How does an antibody grip a surface made largely of small side chains and exposed backbone? This site on a NIPSNAP domain-containing protein from Actinomycetes poses that problem: a charged helix runs into a loop and a strand, with much of the surface supplied by alanine, glycine, serine and valine.

Target sequence: MIAELRFYTITPGHTQALLDQFTNTSLPLFAKHGIAAGGPWLRRLTKGEQLVYLLEFADEDDRQRRWTAFREDPEWREVVASGAGQVPHVAGSEIVELIR

Starting antibody Fv: VH: EVQLQQSGPELVQPGASVKISCKTSGYTSKNYYMHWVKQSHGKSLEWIGGIYSGNDETSYKQSFKDKATLTVDKSSSTAYMELNSLTSEDSAVYYCATGIGLYWGQGTLVTVSA VL: DILLTQSPAILSVSPGERVSFSCRASQSVSEYLHWFQQRINGSPRLLIEYIDNLVSGIPSRFSGSGSGTDFTLTINSVESEDIADYYCQQFVSGKATFGSGTKLEIK

The two are predicted to dock like this:
């Protein structure tokens, strides 16, 4: 099992906007592609907030297959192309890979 | 298919203003992040600013803060950039793009003649 | 603001050669580093998104790599149609920065 613990640094004042986009768009797309998702959670920092979530994959082949399918999904391409889901709301990101 | 169609070339006098349009089509999403890029002849790309159509929130590069004004008319799916107090240094091709830049307009040539 | 420095300003190579374009950020950009191609008289075209994800429809000879502040675009076998300017771009919090660009010439 491989997990990705993901952190989005939130643009100040954009917490609710990012939560809405994540809940209404990203989570349904993860489910559509069989990617088990945990969260989201908010993490407080000294300065600002992060949106935190966990993705789980059976193995490396499963992760590559599911991420490829997700990235190529026309619904996700619309989010990327429009920029509405992420571009104004995210100031940075971090990915922590976990293996068991 | 997504398209960004910009208004035609402009020939203007110094001190004037110009308003460039960028019409979007082919999106199913009601909201988008539109941004604008300047390219002087033979030079690199320079980001001007962007606007989120969902709430009209704008962001500008500091050097363009007093030069450019970005707006969106959601009813016509058209974004606008107005450049004021034009000088010869504003002569360039101006592009609109959405998101991280998957789609770009064809560019609008602005020529400020002395 | 983040500064993106591309080097060299001009790359001159023969057809079939491997070429690499360098982009250095003044501070970490996480995964928000993208690469564009611009042919003469054309609009920019997205090649690589989020460091290393090849955009659908872009030839597999293009690849991206890097992390932190140092990023590379690679063409593993240059073709004549690759004559263009290449830009890196960082885009976060609704603000973008472009690198200065590298011109690719074919001998």
């Amino acid at each position: 099992m491989i997990a990705e613990l993901r952190f989005y640094t939130i643009t100040p004042g954009h917490t609710q906007a990012l939560l809405d986009q994540f809940t209404n768009t990203s989570l349904p797309l993860f489910a559509k592609h069989g990617i088990a998702a945990g969260g989201p959670w908010l993490r407080r920092l000294t300065k600002g907030e992060q949106l935190v979530y966990l993705l789980e994959f059976a193995d490396e082949d499963d992760r590559q297959r599911r991420w490829t399918a997700f990235r190529e999904d026309p619904e996700w391409r619309e989010v990327v192309a429009s920029g509405a889901g992420q571009v104004p709301h995210v100031a940075g990101s971090e990915i922590v890979e976990l293996i068991r | 298919e997504v398209q960004l169609q910009q208004s035609g070339p402009e020939l203007v006098q110094p001190g004037a203003s110009v308003k460039i349009s960028c019409k979007t089509s082919g999106y199913t999403s009601k909201n988008y992040y539109m941004h604008w890029v300047k390219q002087s002849h033979g030079k690199s790309l320079e980001w001007i600013g962007g606007i989120y159509s969902g709430n009209d929130e704008t962001s500008y590069k500091q050097s363009f803060k007093d030069k450019a004004t970005l707006t969106v008319d959601k009813s016509s799916s058209t974004a606008y950039m107005e450049l004021n107090s034009l000088t010869s240094e504003d002569s360039a091709v101006y592009y609109c793009a959405t998101g991280i830049g998957l789609y770009w307009g064809q560019g609008t040539l602005v020529t400020v003649s002395a | 603001d983040i500064l993106l420095t591309q080097s060299p300003a001009i790359l001159s190579v023969s057809p079939g050669e491997r070429v690499s374009f360098s982009c250095r950020a003044s501070q970490s950009v996480s995964e928000y580093l993208h690469w564009f191609q611009q042919r003469i008289n054309g609009s920019p075209r997205l090649l690589i998104e989020y460091i290393d994800n090849l955009v659908s429809g872009i030839p597999s000879r293009f690849s991206g790599s890097g992390s932190g502040t140092d990023f590379t675009l690679t063409i593993n076998s240059v073709e004549s149609e690759d004559i263009a300017d290449y830009y890196c771009q960082q885009f976060v919090s609704g603000k973008a920065t472009f690198g200065s660009g590298t011109k690719l010439e074919i001998k």

Every structure and outcome here is a computational prediction, untested at the bench. Binder residues carry HC or LC for the heavy or light chain, and unprefixed residues belong to the target. Numbering is sequential along each chain. Each design is built on, and compared with, the best design so far.

HC Thr28 hydrogen-bonds through its backbone to Glu78, and HC Tyr52 rests against Ala84 and Pro88. Does HC T28S + HC Y52F disrupt association with the target? Yes, predicted association is severely disrupted, and no reliable binding mode emerges. The edits remove just a methyl and a hydroxyl, and the contacts don't explain why that costs so much.

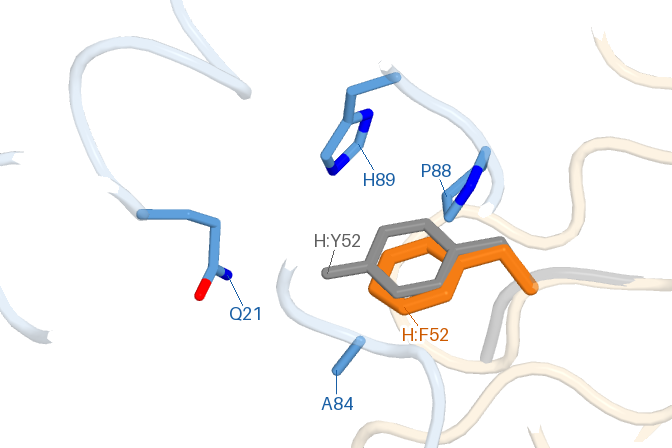
HC Y52F overlaid on the earlier pose near Ala84 and Pro88, with the old side chain gray, the new one orange and target residues blue. Dashes in these pictures mark polar contacts in a single prediction; a bond that most other predictions lack is treated as absent in the text.

LC Ser93 hydrogen-bonds to Thr11, pairs backbones with Val90 and touches Ala91. Before LC S93M goes on the order sheet, does it hurt binding? Yes, predicted binding suffers badly. The antibody has no convincing placement, perhaps because a long, greasy side chain crowds the closely paired backbones.

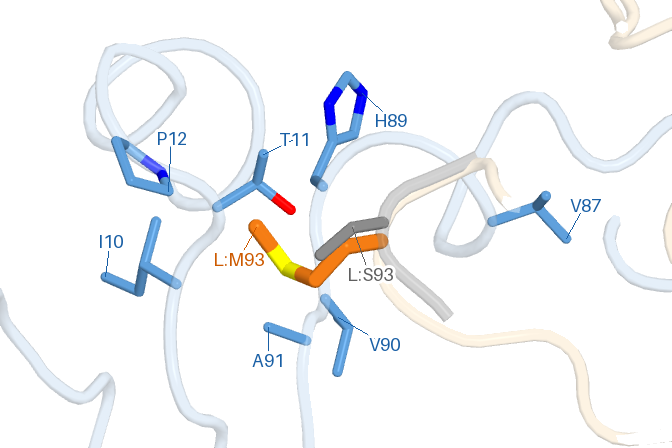
LC S93M overlaid on the earlier pose near Thr11, Val90 and Ala91.

HC Gly99 makes a backbone hydrogen bond with Ala81. Is HC G99L harmful or helpful to the complex? Very harmful, in the prediction, which leaves the docking uncertain. Having no side chain probably lets glycine approach the helix more closely than leucine can.

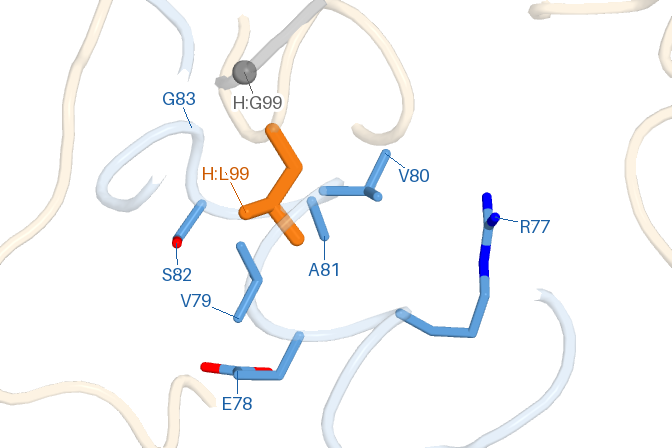
HC G99L overlaid on the earlier pose near Val80, Ala81 and Ser82.

LC Val92 leans on Ala91. Does LC V92M disrupt association? No, modelled association is essentially unaffected. Methionine touches the same alanine, suggesting either nonpolar side chain will serve. The starting design remains the best design so far.

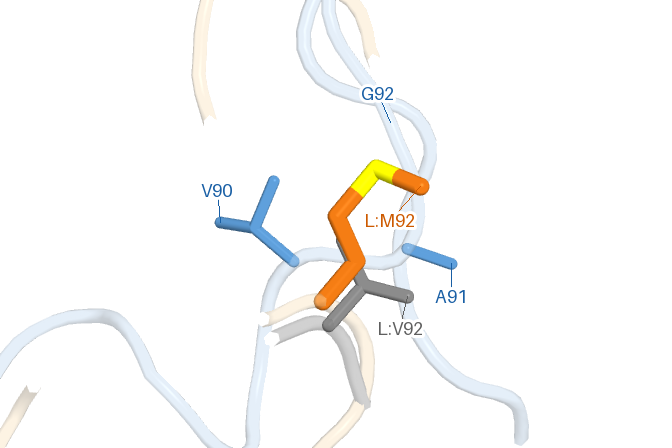
LC V92M beside Val90, Ala91 and Gly92.

HC Ile100, HC Leu102 and LC Phe91 touch Val80, Ala81 and Val87, respectively. Before we order HC I100N + HC L102Q + LC F91L, does it hurt binding? Yes, predicted binding drops steeply, with no dependable pose. Putting polar amides against nonpolar side chains is a plausible cause, though this design cannot separate the three edits.

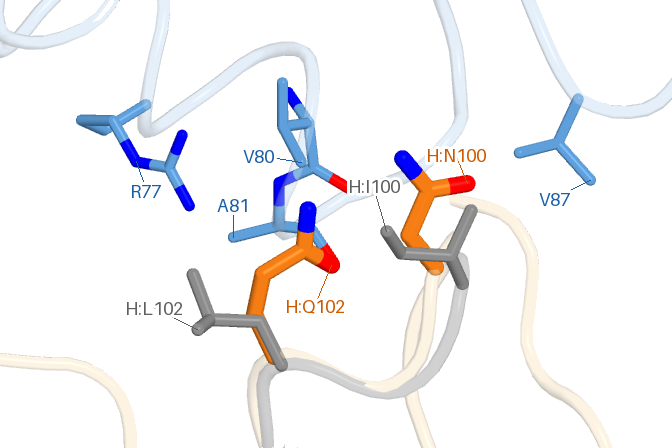
HC I100N + HC L102Q overlaid on the earlier pose near Val80 and Ala81.

HC Ser29 sits against Glu78 and hydrogen-bonds to it through the backbone. Is HC S29V harmful or helpful? Strongly harmful to the computed complex, whose arrangement becomes unclear. A branched, nonpolar valine may obstruct the carboxylate's approach to the loop.

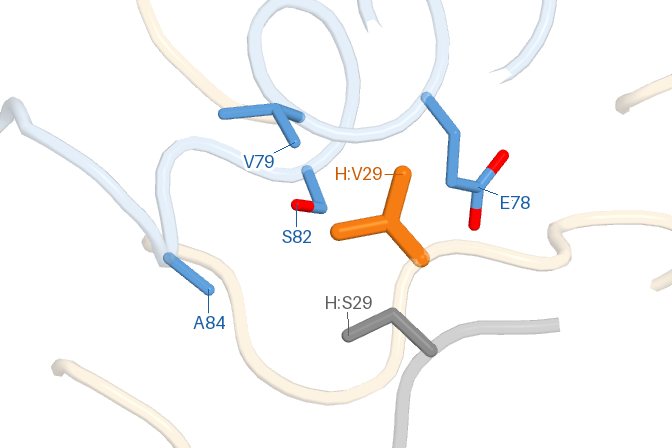
HC S29V overlaid on the earlier pose near Glu78.

HC Tyr103 lies against Ala81. Does HC Y103I disrupt association? Yes, the prediction is far worse and offers no trustworthy pose. Isoleucine probably cannot cover alanine's methyl group the way a broad ring does.

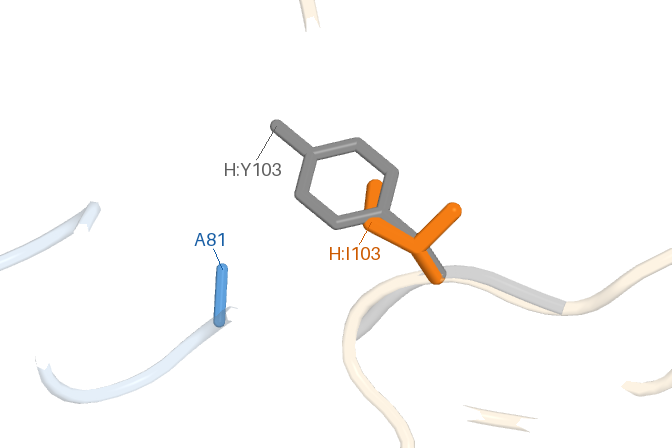
HC Y103I overlaid on the earlier pose near Ala81.

Back at LC Ser93, the partners are Thr11, Val90 and Ala91. Before ordering LC S93W, should we expect it to hurt binding? Yes, modelled binding suffers greatly, and the antibody finds no clear seat. The large indole likely lacks room beside the target loop.

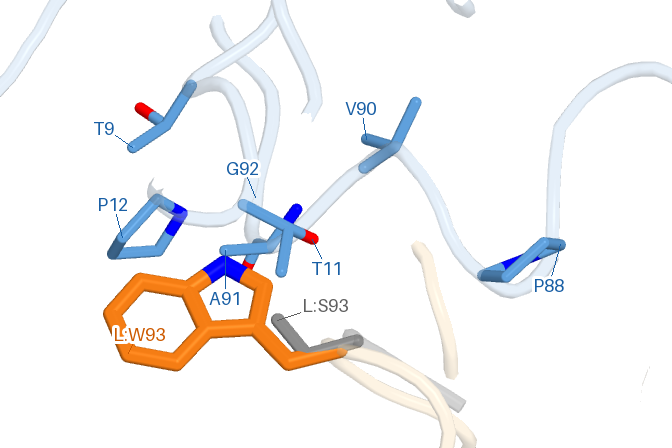
LC S93W overlaid on the earlier pose near Thr11, Val90 and Ala91.

HC Tyr33 pairs backbones with Ser82 and covers Gly83, Val87 and Pro88. Is HC Y33H harmful or helpful? Very harmful, with no firm pose predicted. Histidine is smaller and more polar, so it may match this nonpolar patch poorly.

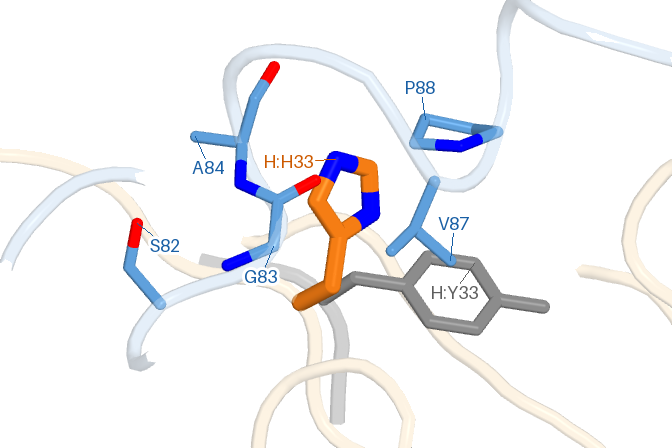
HC Y33H overlaid on the earlier pose near Ser82, Val87 and Pro88.

HC Gly99 bonds to Ala81's backbone, LC Ser30 bonds to that of target Ser93, and LC Asn53 touches Arg71. Does HC G99Y + LC S30H + LC N53I disrupt association? Yes, computed association is badly disrupted, leaving the geometry unresolved. Losing the glycine is a suspect, given the leucine result there, but the other edits may contribute.

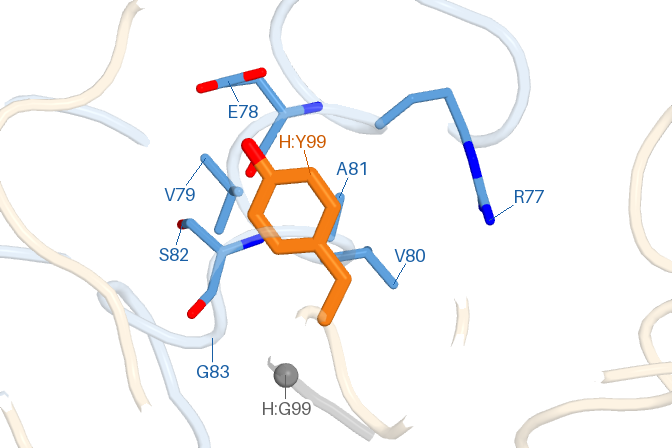
HC G99Y overlaid on the earlier pose near Val80, Ala81 and Ser82.

Still in the starting design, LC Asn53 rests on Arg71. Before LC N53F joins the order, does it hurt binding? No, it is predicted to help, and this becomes the best design so far. Phenylalanine keeps the Arg71 contact, and its flat ring may suit arginine through stacking or a cation–π interaction.

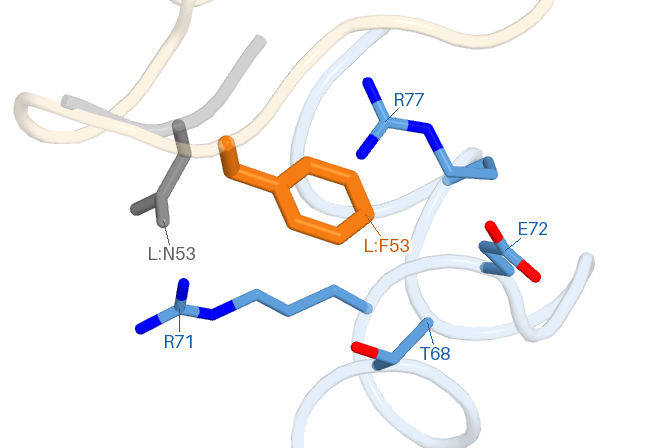
LC N53F beside Arg71 and Glu72.

HC Thr28 bonds through its backbone to Glu78, while LC Glu49, a framework residue, forms a salt bridge with Arg77. Is HC T28D + LC E49L harmful or helpful? Severely harmful to the modelled complex, which has no reliable arrangement. One edit puts a negative charge near Glu78 and the other removes Arg77's partner; either could be responsible.

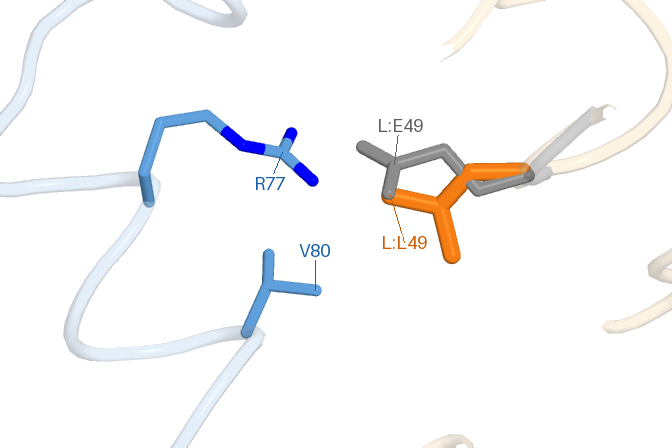
LC E49L overlaid on the earlier pose near Arg77 and Val80.

LC Ser93 now pairs backbones with both Val87 and Val90, alongside its Thr11 and Ala91 contacts. Does LC S93G disrupt association? No, predicted association improves, and the edit is carried forward with LC N53F. Glycine gives up Thr11 and Ala91 but keeps the backbone bonds, which its flexibility may help align. Elsewhere, LC Ser30 gains a hydrogen bond to target Ser93, and LC Tyr32 loses touch with Val90.

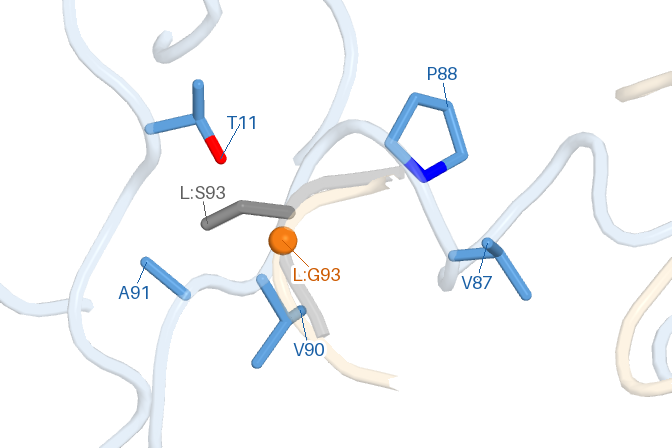
LC S93G beside Thr11, Val87 and Val90.

LC Ser30 hydrogen-bonds to target Ser93, and LC Gly94 pairs backbones with Val87. Before we send off LC S30R + LC G94F, does it hurt binding? Yes, predicted binding suffers heavily. The antibody shifts, leaving LC Arg30 near the like-charged Arg77 and LC Phe94 against Pro28, Leu29, Lys32 and Glu75. HC Ser29 loses Glu78, and HC Tyr27 no longer rests on Ala81. Added bulk and charge repulsion may both play a part.

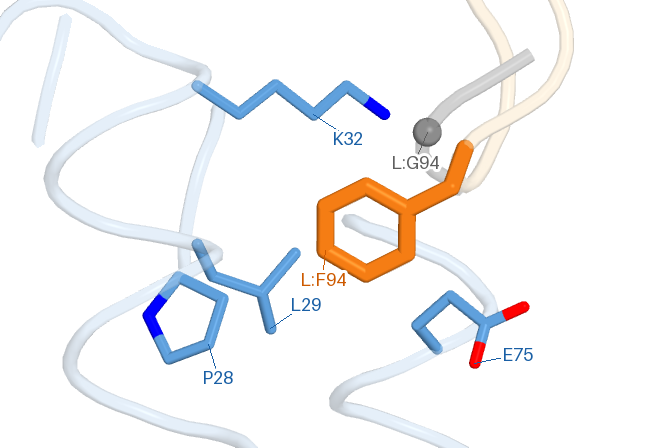
LC G94F near Pro28, Leu29, Lys32 and Glu75, with the old binder overlaid on the new pose.

LC Gly93 holds Val87 and Val90 through backbone alone. Is LC G93L harmful or helpful? Very harmful, by the prediction. Leucine instead touches Ala91 and bonds to its backbone. Although LC Glu31 picks up Ile95, LC Val92 loses Ala91, and backbone bonds from LC Gly94 to Val87 and HC Gly99 to Ser82 disappear. A bulky side chain seems to push the loop out of register.

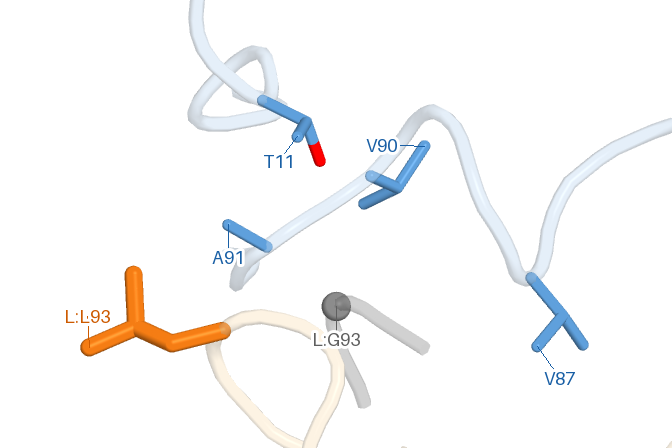
LC G93L beside Val87, Val90 and Ala91.

HC Tyr33 meets Ser82, Gly83, Val87 and Pro88, while HC Leu102 touches Ala81. Does HC Y33R + HC L102W disrupt association? Yes, modelled association deteriorates sharply, with no credible pose. Charge on a nonpolar patch or crowding at the helix could explain it.

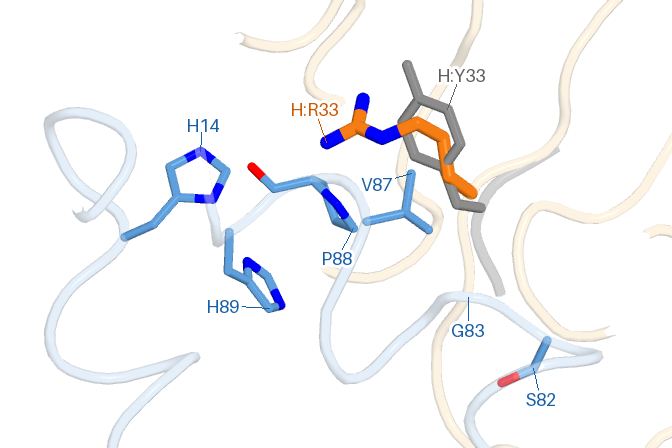
HC Y33R overlaid on the earlier pose near Ser82, Val87 and Pro88.

LC Phe91 contacts Val87, and LC Val92 contacts Ala91. Before LC F91L + LC V92M goes on order, does it hurt binding? No, predicted binding improves, and both edits are kept. Each new residue retains its partner. LC Tyr32 regains Val90, and LC Ser30 trades a hydrogen bond to target Ser93 for packing, while HC Tyr33 loses Gly83 and LC Gly93 loses its Val87 bond. Methionine alone was neutral earlier, hinting that leucine improves the fit, but the background has since changed.

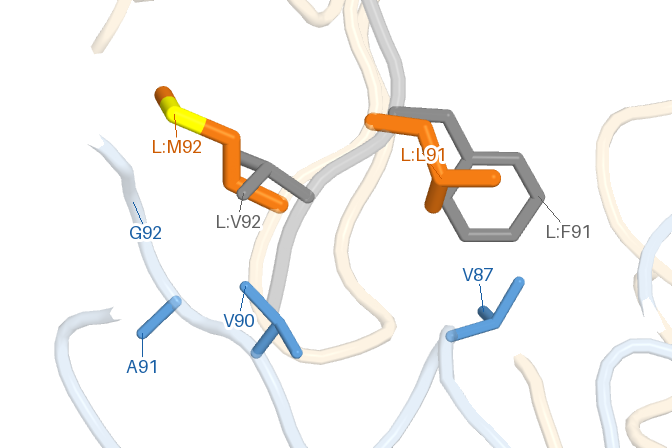
LC F91L + LC V92M beside Val87 and Ala91.

HC Asp56 has no consistent target contact, LC Tyr32 lies over Val90, Gly92 and target Ser93, and LC Gly93 pairs backbones with Val90. Is HC D56G + LC Y32F + LC G93N harmful or helpful? Helpful to the predicted complex, so all three stay. LC Asn93 bonds to Thr11, touches Ala91 and pairs backbones with Val87 and Val90. LC Phe32 adds Gln86, which also gains hydrogen bonds from LC Tyr50 and the LC Leu91 backbone. HC Gly56 still has no regular partner, and LC Met92 loses Ala91. The richer polar network may explain the gain, though no single edit can claim it.

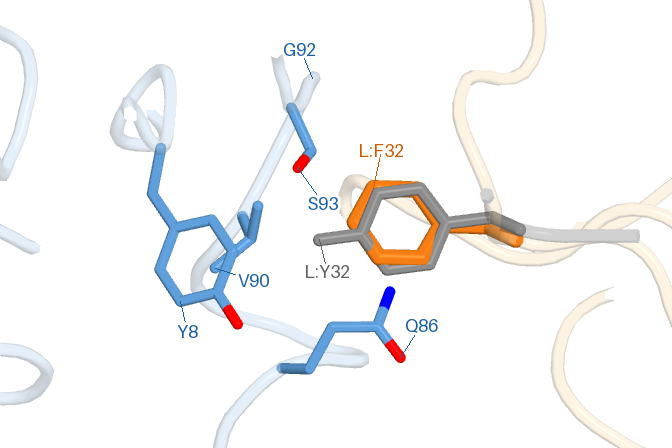
LC Y32F beside target Gln86, Val90, Gly92 and Ser93.

That design is the best overall, predicted to be far better than the start. It carries HC D56G + LC Y32F + LC N53F + LC F91L + LC V92M + LC S93N.

Final sequence: VH: EVQLQQSGPELVQPGASVKISCKTSGYTSKNYYMHWVKQSHGKSLEWIGGIYSGNGETSYKQSFKDKATLTVDKSSSTAYMELNSLTSEDSAVYYCATGIGLYWGQGTLVTVSA VL: DILLTQSPAILSVSPGERVSFSCRASQSVSEFLHWFQQRINGSPRLLIEYIDFLVSGIPSRFSGSGSGTDFTLTINSVESEDIADYYCQQLMNGKATFGSGTKLEIK

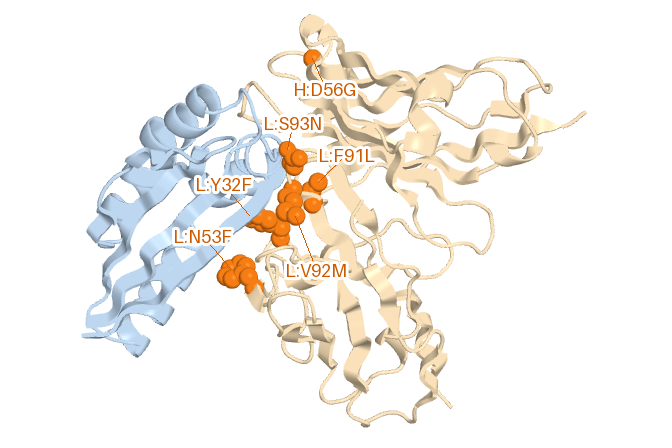
The final complex, with the target pale blue, the binder pale orange and side chains that differ from the start as orange spheres.

What does this target want? The predictions favor close backbone pairing supported by nonpolar packing. Along the Val87 to Val90 loop, that means a compact glycine, serine or asparagine at LC 93, avoiding methionine, leucine and tryptophan. LC Gly94 also pairs with this loop, though it was only replaced alongside another edit. Nearby, LC Leu91, LC Met92 and LC Phe32 are favored as parts of combinations, and an aromatic ring at LC 53 is favored against Arg71.

On the heavy chain, the predictions favor keeping small residues at HC Ser29 and HC Gly99, and tyrosines at HC 33 and HC 103. With less certainty, because the edits came in groups, they also favor retaining HC Thr28 and HC Tyr52, aliphatic side chains at HC 100 and HC 102, and LC Glu49 opposite Arg77. The things to avoid appear to be bulk where backbones meet, polar replacements over the valine and alanine patches, and like charges beside Arg77 or Glu78.